# Side-chain swaps in an antibody Fv against Blr5474

The target was the Blr5474 protein from Bradyrhizobium.

Target sequence: MKQSISLNAKLRWPDVKDHYVVLYEGHVIGNVHRSGDSWSWSISVPMGLPDWSVGNAASLHDGIKALGNAWAAILKSTSAERLQRAWDLERAAETRNTGFESNI

Starting Fv, numbered sequentially along each chain: VH: QVQLVQSGAEVKKPGSSVKVSCKASGYTFTNYEISWVRQAPGQGLEWIGGINTYSGKTNYNAKFQGRVTITVDKSTTTAYMELSSLRSEDTAVYFCARESRGYPHYTMDVWGQGTTVTVSS VL: DIQMTQSPSSLSASVGDRVTITCKASQSIDVFLAWYQQKPGKAPKFLIYAADERASGVPDRFSGSGSGTDFTLTISSLQPEDFATYFCQQDYSAPLTFGQGTKLEIK

Predicted structure:
Amino acid sequence: MKQSISLNAKLRWPDVKDHYVVLYEGHVIGNVHRSGDSWSWSISVPMGLPDWSVGNAASLHDGIKALGNAWAAILKSTSAERLQRAWDLERAAETRNTGFESNI
Amino acid sequence: QVQLVQSGAEVKKPGSSVKVSCKASGYTFTNYEISWVRQAPGQGLEWIGGINTYSGKTNYNAKFQGRVTITVDKSTTTAYMELSSLRSEDTAVYFCARESRGYPHYTMDVWGQGTTVTVSS
Amino acid sequence: DIQMTQSPSSLSASVGDRVTITCKASQSIDVFLAWYQQKPGKAPKFLIYAADERASGVPDRFSGSGSGTDFTLTISSLQPEDFATYFCQQDYSAPLTFGQGTKLEIK
């Protein structure tokens, strides 16, 4: 059975046309950005992440698709309690002042 | 394997500059920020600054603002830290470190081996 | 700048002991605190993030707790390889700052 999840992608910065963040249910879960001749994707949710939660792709579309497949697999092995903990950390982080934009 | 390999030890005179390199391997360089941290002999750790390896944007500890320049070369997956107007109190081991991936954390999950910089006349 | 103050500065313990190290922030950092282990002549090793989340490969005997200004690292049963210096670090506000360290020595 193919699992379907709804993802949204948007530019991380309005002026930078080759760096996208990926959202799941309003939460930023990772990014896809151009790296040389290819695209790099990664998941960045604040929890333990497997080694295969990052990768490369030939195109933006393929990068988003690969990220989505990886996220679907992570969700399948993640309890609702652990996911809520990740969102609680995300919300707490909104008050931080690092003065520094992350690669996320 | 994920690895950060730094350039070798330096002995410098006061007033000069030092540039330390940090070669990353085993991961996608632009997915992770790089920080520089130093440790004077017998002392604790001091954050110097960091760089977004994708955009090249830097954030410096105000203590070092004006004396430090952090850069990256994406083609060689190498970060650099240059500290100018060296003084004896700049004698330390200088580390590069990869910041952990995982919003909302800027903790350092992989460290280089360290570069000893000795400033003496 | 947020100051991080560790207690004690050093402590002696035996293999099998339960050890607690504390870290206090000069203002609230919520849960944005990490712990590192450093052995002489080596780079720090990442142990804990977000106050209580173990990094990959870190043994269960290491645990963290706290929020706000007061944090603890607990080692439930000391092993020979645990004798090292431990640092806390806040990642709430730039500049990122570290505690002065706690040296854990064999008794």

All structures and outcomes here were computed from models of the binding interface, and none was measured.

## 1. Heavy-chain K57L + T58A

Predicted affinity following heavy-chain K57L + T58A turned out about unchanged. Leucine gave up the lysine's salt bridge to target E101 and only grazed that residue, while position 58 had no steady contact before or after. The salt bridge therefore seemed dispensable, perhaps because exposed charge pairs compete with water. The starting Fv remained the parent sequence.

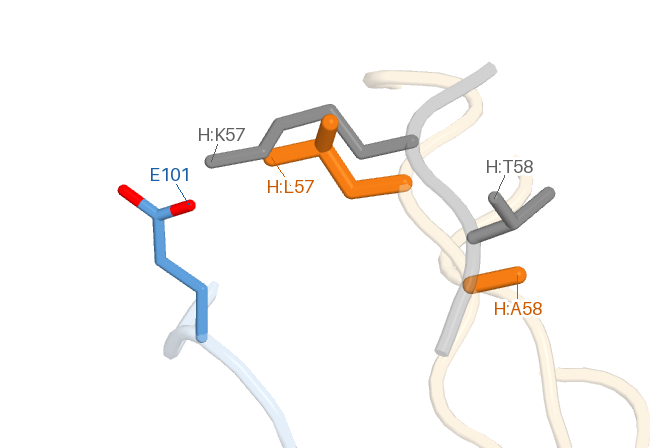
Heavy-chain K57L + T58A beside target E101, with old side chains gray, new ones orange and target residues blue. In every panel, a dashed line is a polar contact in that particular model; the text goes by what most predictions agree on, which may be fewer bonds.

## 2. Heavy-chain Y32Q + Y54H

Versus the parent sequence, heavy-chain Y32Q + Y54H was predicted to be the stronger binder. Histidine still rested against target H19 and H33, but lost the tyrosine's contact with W13 and hydrogen bonds to D18. Position 32 only brushed target N103 either way. These contacts did not explain the gain, and neither swap could be credited alone. Both were carried forward.

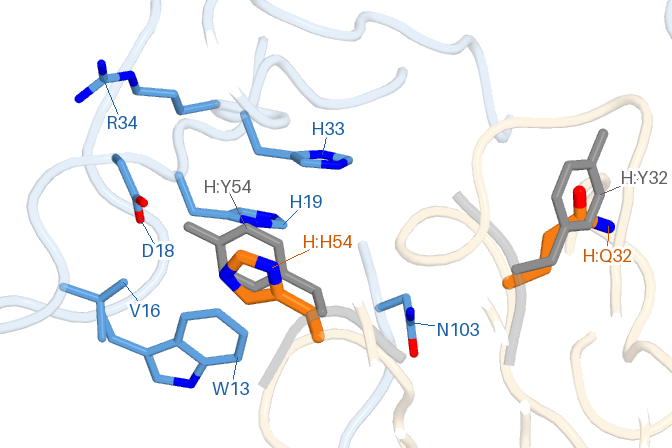
Heavy-chain Y32Q + Y54H with target W13, D18, H19, H33 and N103.

## 3. Light-chain F32D + Y92H

With light-chain F32D + Y92H introduced, the model showed looser binding. Phenylalanine had covered target A92, A93 and R96; aspartate formed a salt bridge with R96 but left the helical alanines. Histidine shifted the packing at position 92 from target R96 to T95 and kept the backbone bond to N97. A charge may have been a poor substitute for a ring on this nonpolar patch, though neither swap was tested alone.

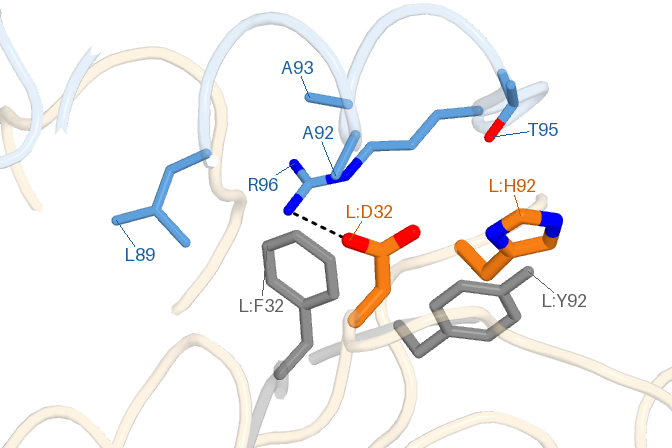
Light-chain F32D + Y92H with target L89, A92, A93, T95 and R96.

## 4. Heavy-chain N31S + R101P

Computed affinity after heavy-chain N31S + R101P came out lower. In CDR-H3, the arginine had hydrogen-bonded to target S53 and the I43 backbone while lying against S44 and V54. Proline held none of these contacts. Position 31 touched the target only lightly with either residue, making the lost arginine the likelier cause.

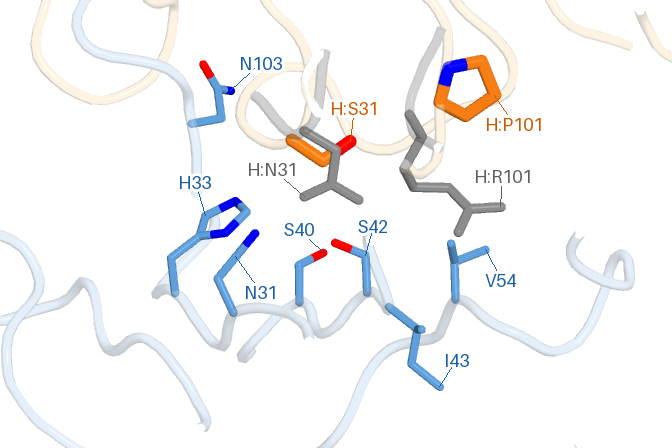
Heavy-chain N31S + R101P with target H33, S40, S42, I43, V54 and N103.

## 5. Heavy-chain H54Y + H105T

The heavy-chain H54Y + H105T candidate was modelled as a stronger binder than the parent sequence. The restored tyrosine in CDR-H2 hydrogen-bonded to target D18 again and nestled among W13, V16, H19 and H33. Threonine gave up the histidine's contacts with target S102 and I104, which heavy-chain Y103 took over, while heavy-chain P104 reached target L89.

The smaller residue at 105 may have let CDR-H3 settle differently. Since exchanges in both directions at position 54 had accompanied gains, its own contribution stayed unclear. Both swaps entered the parent sequence.

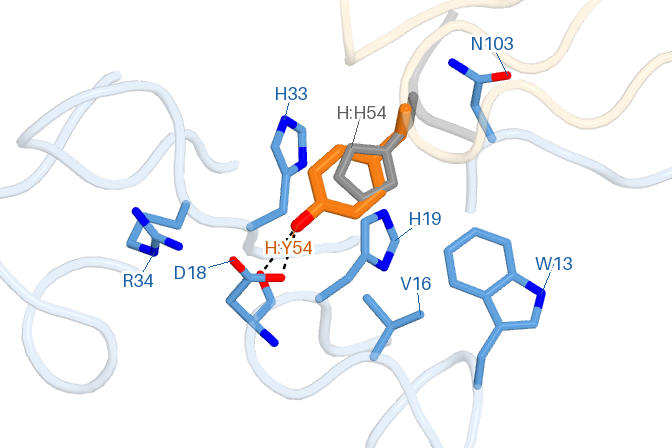
Heavy-chain H54Y with target W13, V16, D18, H19 and H33.

## 6. Heavy-chain R101A + light-chain L96Y

Introducing heavy-chain R101A + light-chain L96Y gave far looser predicted binding. Alanine lost the arginine's hold on target I43, S53 and V54. In CDR-L3, tyrosine exchanged the leucine's nonpolar contact with target F100 for a hydrogen bond to the T98 backbone. Either loss could have contributed.

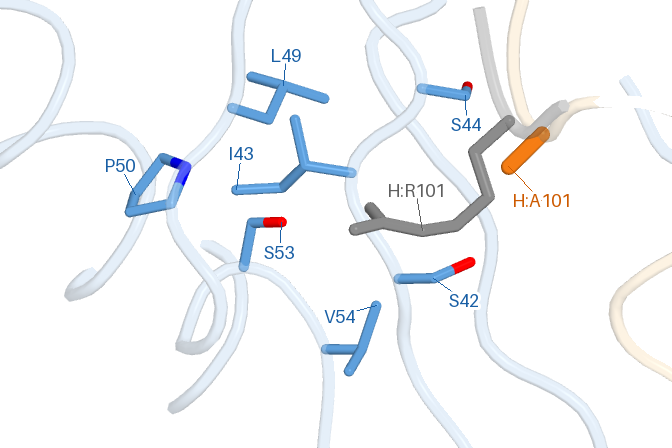
Heavy-chain R101A with target I43, S44, L49, S53 and V54.

## 7. Light-chain D91T

Modelled affinity following light-chain D91T was lower. This CDR-L3 position bonded to target R96 through its backbone, and threonine preserved that bond. Removing a negative charge near the arginine may have mattered, although the parent sequence showed no salt bridge there. Heavy-chain contacts also shifted, leaving the cause uncertain.

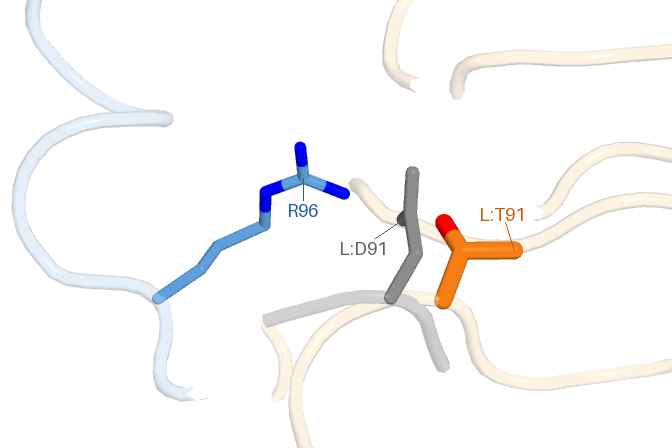
Light-chain D91T beside target R96.

## 8. Light-chain Y49L + S93T

Against the parent sequence, light-chain Y49L + S93T was the weaker binder in the prediction. The framework tyrosine had leaned on target P46 and hydrogen-bonded to the M47 backbone, whereas the shorter leucine, lacking a hydroxyl, did neither. Threonine gained a bond to the target N97 backbone, which apparently did not make up for the losses.

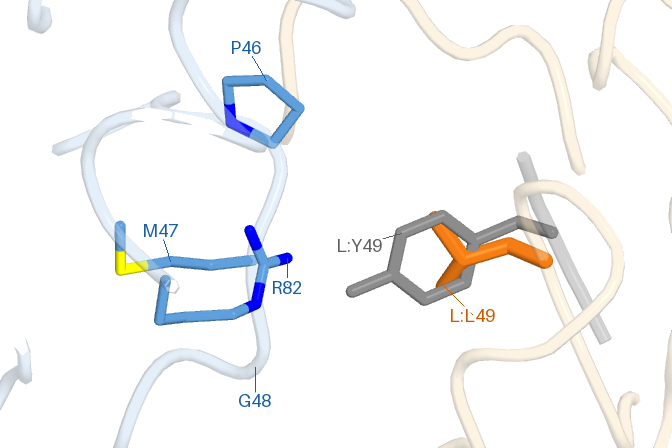
Light-chain Y49L with target P46, M47, G48 and R82.

## 9. Heavy-chain R101N

With heavy-chain R101N in place, computed binding was far looser. Asparagine made no lasting contact, so the bonds to target I43 and S53 and the packing against V54 disappeared. This lone swap isolated the arginine's importance. Polarity was apparently not enough without the length to reach those partners.

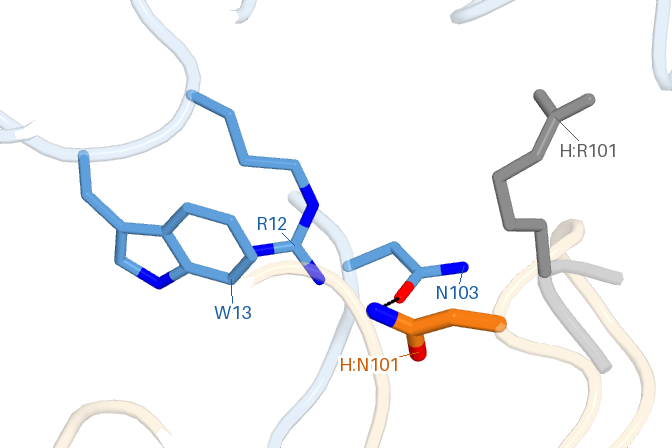
Heavy-chain R101N, with the old binder laid onto the new pose and target R12, W13 and N103 drawn.

## 10. Heavy-chain T30H + light-chain Y49W

Predicted affinity after heavy-chain T30H + light-chain Y49W turned out lower. Histidine in CDR-H1 kept the contacts with target H33 and added others with S35 and N103. Tryptophan spread across target P46, M47 and L89 but lost the hydrogen bond to the M47 backbone. Leucine had lost that bond too, suggesting that the tyrosine hydroxyl mattered, although both replacements came with a second swap.

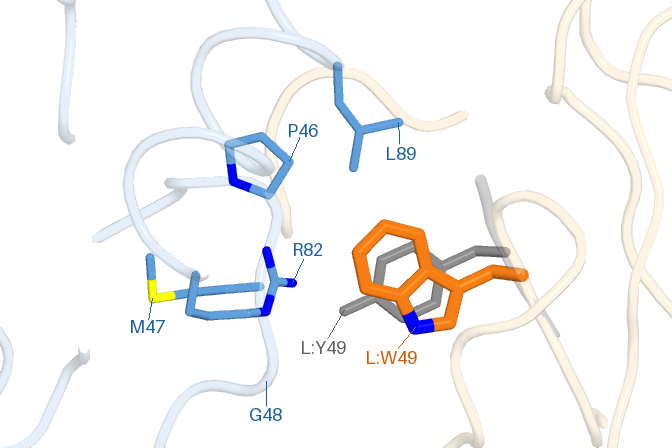
Light-chain Y49W with target P46, M47, G48, R82 and L89.

## 11. Heavy-chain N59Q

Versus the parent sequence, heavy-chain N59Q was predicted to bind about equally well. Glutamine kept this CDR-H2 position's hydrogen bond to the target G99 backbone and also reached F100. Either amide seemed adequate, and the added contact brought no clear benefit, so asparagine stayed.

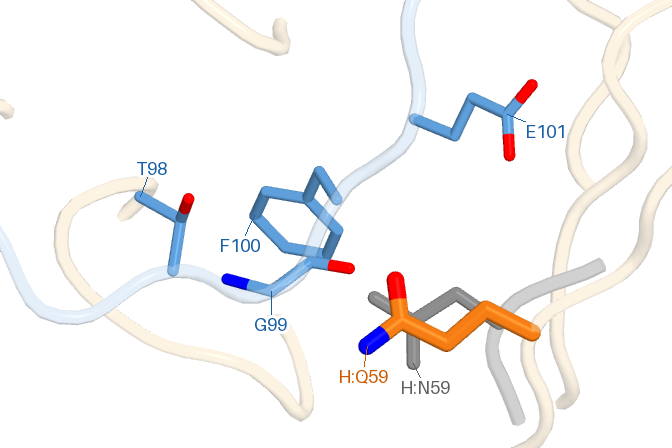
Heavy-chain N59Q with target T98, G99, F100 and E101.

## 12. Heavy-chain G102N

Introducing heavy-chain G102N produced tighter modelled binding. Glycine had merely skimmed target S44, V45 and P46, whereas asparagine hydrogen-bonded to the backbone of V45 and M47. A small amide plausibly suited this loop because it could satisfy exposed backbone groups.

Elsewhere, heavy-chain E99 and T53 gained bonds to target S102 and N103 respectively, while heavy-chain Y103 lost its backbone bond to target S44. This candidate became the parent sequence.

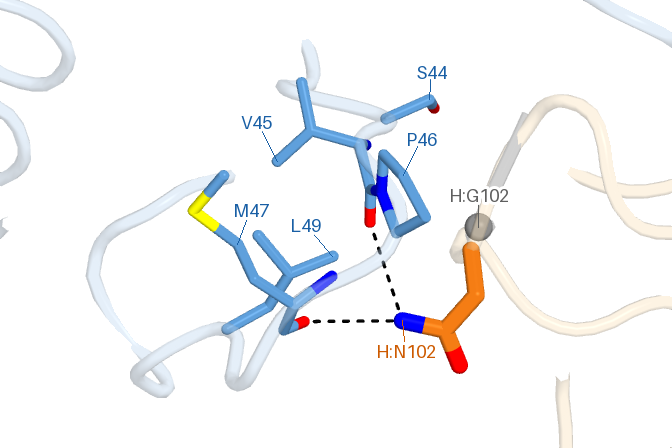
Heavy-chain G102N with target S44, V45, P46, M47 and L49.

## 13. Heavy-chain R101L

Computed affinity following heavy-chain R101L was far lower. Leucine still lay against target S44 but lost the contact with L49 and the bonds to I43, V45 and S53. Neighbouring heavy-chain N102 also let go of the target V45 backbone. Nonpolar bulk apparently could not replace the arginine's hydrogen-bonding tip.

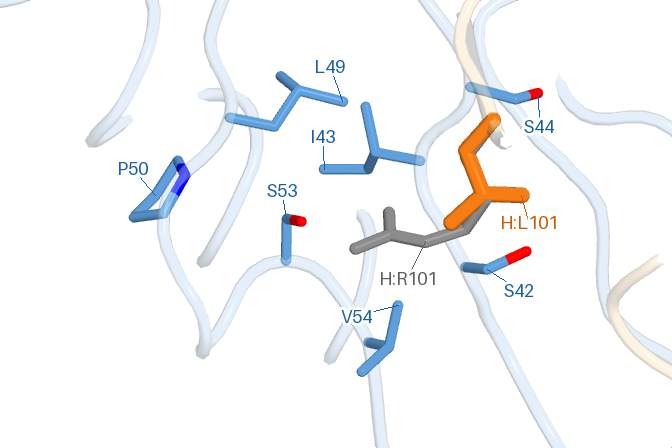
Heavy-chain R101L with target I43, S44, L49, S53 and V54.

## 14. Heavy-chain N102G + P104L

The heavy-chain N102G + P104L candidate was predicted to be a far weaker binder than the parent sequence. Glycine made a backbone bond to target M47 but lost the link to V45. Leucine kept the contact with target P46 and the backbone bond to R96, while trading L89 and A93 for E90. Beyond undoing the asparagine's benefit, the pair may have made CDR-H3 too flexible by adding a glycine and removing a proline.

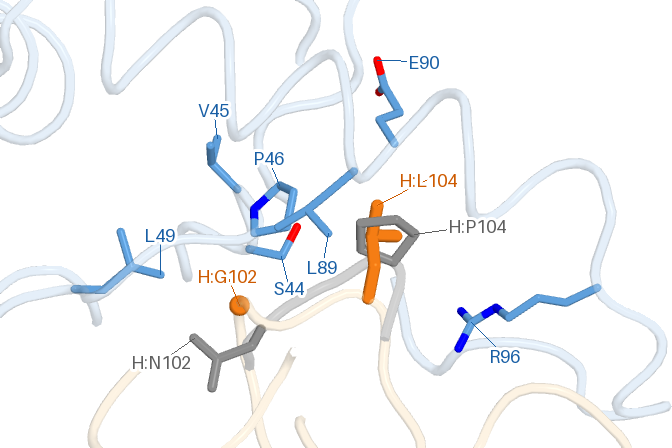
Heavy-chain N102G + P104L with target V45, P46, L89, E90 and R96.

## 15. Heavy-chain N102F

With heavy-chain N102F introduced, the model showed looser binding. The ring settled against target P46, but the hydrogen bonds to the V45 and M47 backbone were gone. Together with the glycine comparison, this suggested that the position rewarded polar pairing more than simply filling space.

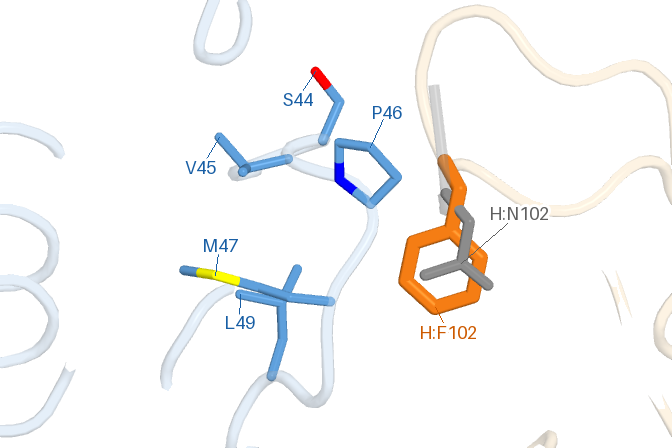
Heavy-chain N102F with target S44, V45, P46, M47 and L49.

## 16. Heavy-chain N102W + Y103T

Predicted affinity after heavy-chain N102W + Y103T came out far lower. Tryptophan covered target V45 and P46 without replacing the asparagine's hydrogen bonds. The tyrosine had spanned target V28, S44, S102 and I104, of which threonine reached only I104. The drop exceeded that for phenylalanine alone, which could reflect the bulkier tryptophan, the missing tyrosine or both.

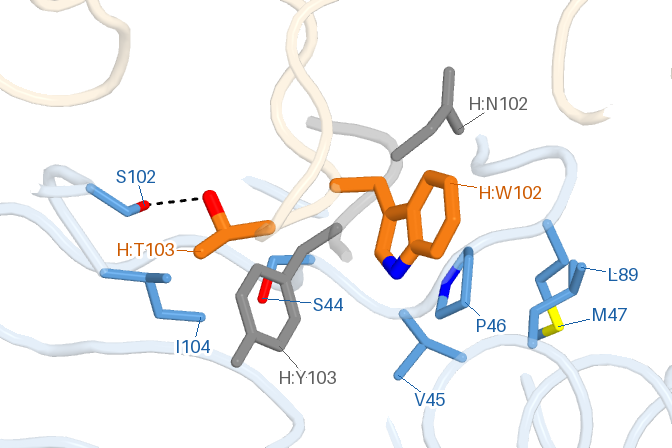
Heavy-chain N102W + Y103T with target S44, V45, P46, M47, S102 and I104.

## 17. Heavy-chain R101P + light-chain A94R

Versus the parent sequence, heavy-chain R101P + light-chain A94R was modelled as much the weaker binder. Proline only grazed target S44 and I104, losing the bonds to I43, V45 and S53. Light-chain position 94 contacted target F100 with either residue. Given the other swaps at heavy-chain 101, the proline was the more likely cause.

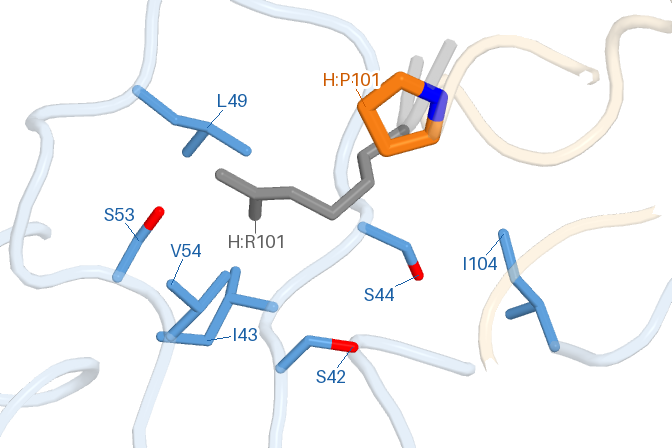
Heavy-chain R101P with target I43, S44, L49, S53 and I104.

## What the predictions favor for this target

The best design overall was candidate 12, which carried heavy-chain Y32Q + G102N + H105T with an unchanged light chain. It had a confidently modelled interface and was predicted to bind far better than the starting Fv.

Final sequence: VH: QVQLVQSGAEVKKPGSSVKVSCKASGYTFTNQEISWVRQAPGQGLEWIGGINTYSGKTNYNAKFQGRVTITVDKSTTTAYMELSSLRSEDTAVYFCARESRNYPTYTMDVWGQGTTVTVSS VL: DIQMTQSPSSLSASVGDRVTITCKASQSIDVFLAWYQQKPGKAPKFLIYAADERASGVPDRFSGSGSGTDFTLTISSLQPEDFATYFCQQDYSAPLTFGQGTKLEIK

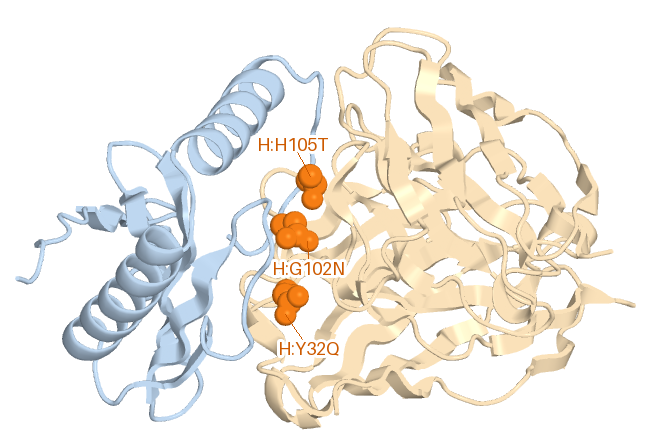
The whole final complex, with the target pale blue, the binder pale orange and side chains that differ from the start as orange spheres.

The predictions most clearly favored a CDR-H3 that hydrogen-bonded to the target backbone from I43 to M47. That meant a long arginine at heavy-chain 101, which also reached target S53, and a compact asparagine at heavy-chain 102. Single swaps supported both. Paired swaps suggested keeping the broad ring of heavy-chain Y103 and the rigid P104. Heavy-chain Q32 and T105 accompanied gains, but neither was isolated.

Paired swaps also pointed toward light-chain F32 on the target's nonpolar helix face, light-chain Y49 with its hydroxyl near target M47, and light-chain L96 against target F100. Aspartate was favored over threonine at light-chain 91. Heavy-chain Y54 made broad contacts around target W13 and D18, and light-chain D52 and E53 paired with target R85, though the need for these residues was not established. Heavy-chain 57 to 59 tolerated the swaps tried.

The predictions argued against replacing heavy-chain R101, putting an aromatic ring at heavy-chain 102, or giving up hydrogen bonds to the target's V45 to M47 loop in exchange for more nonpolar contact.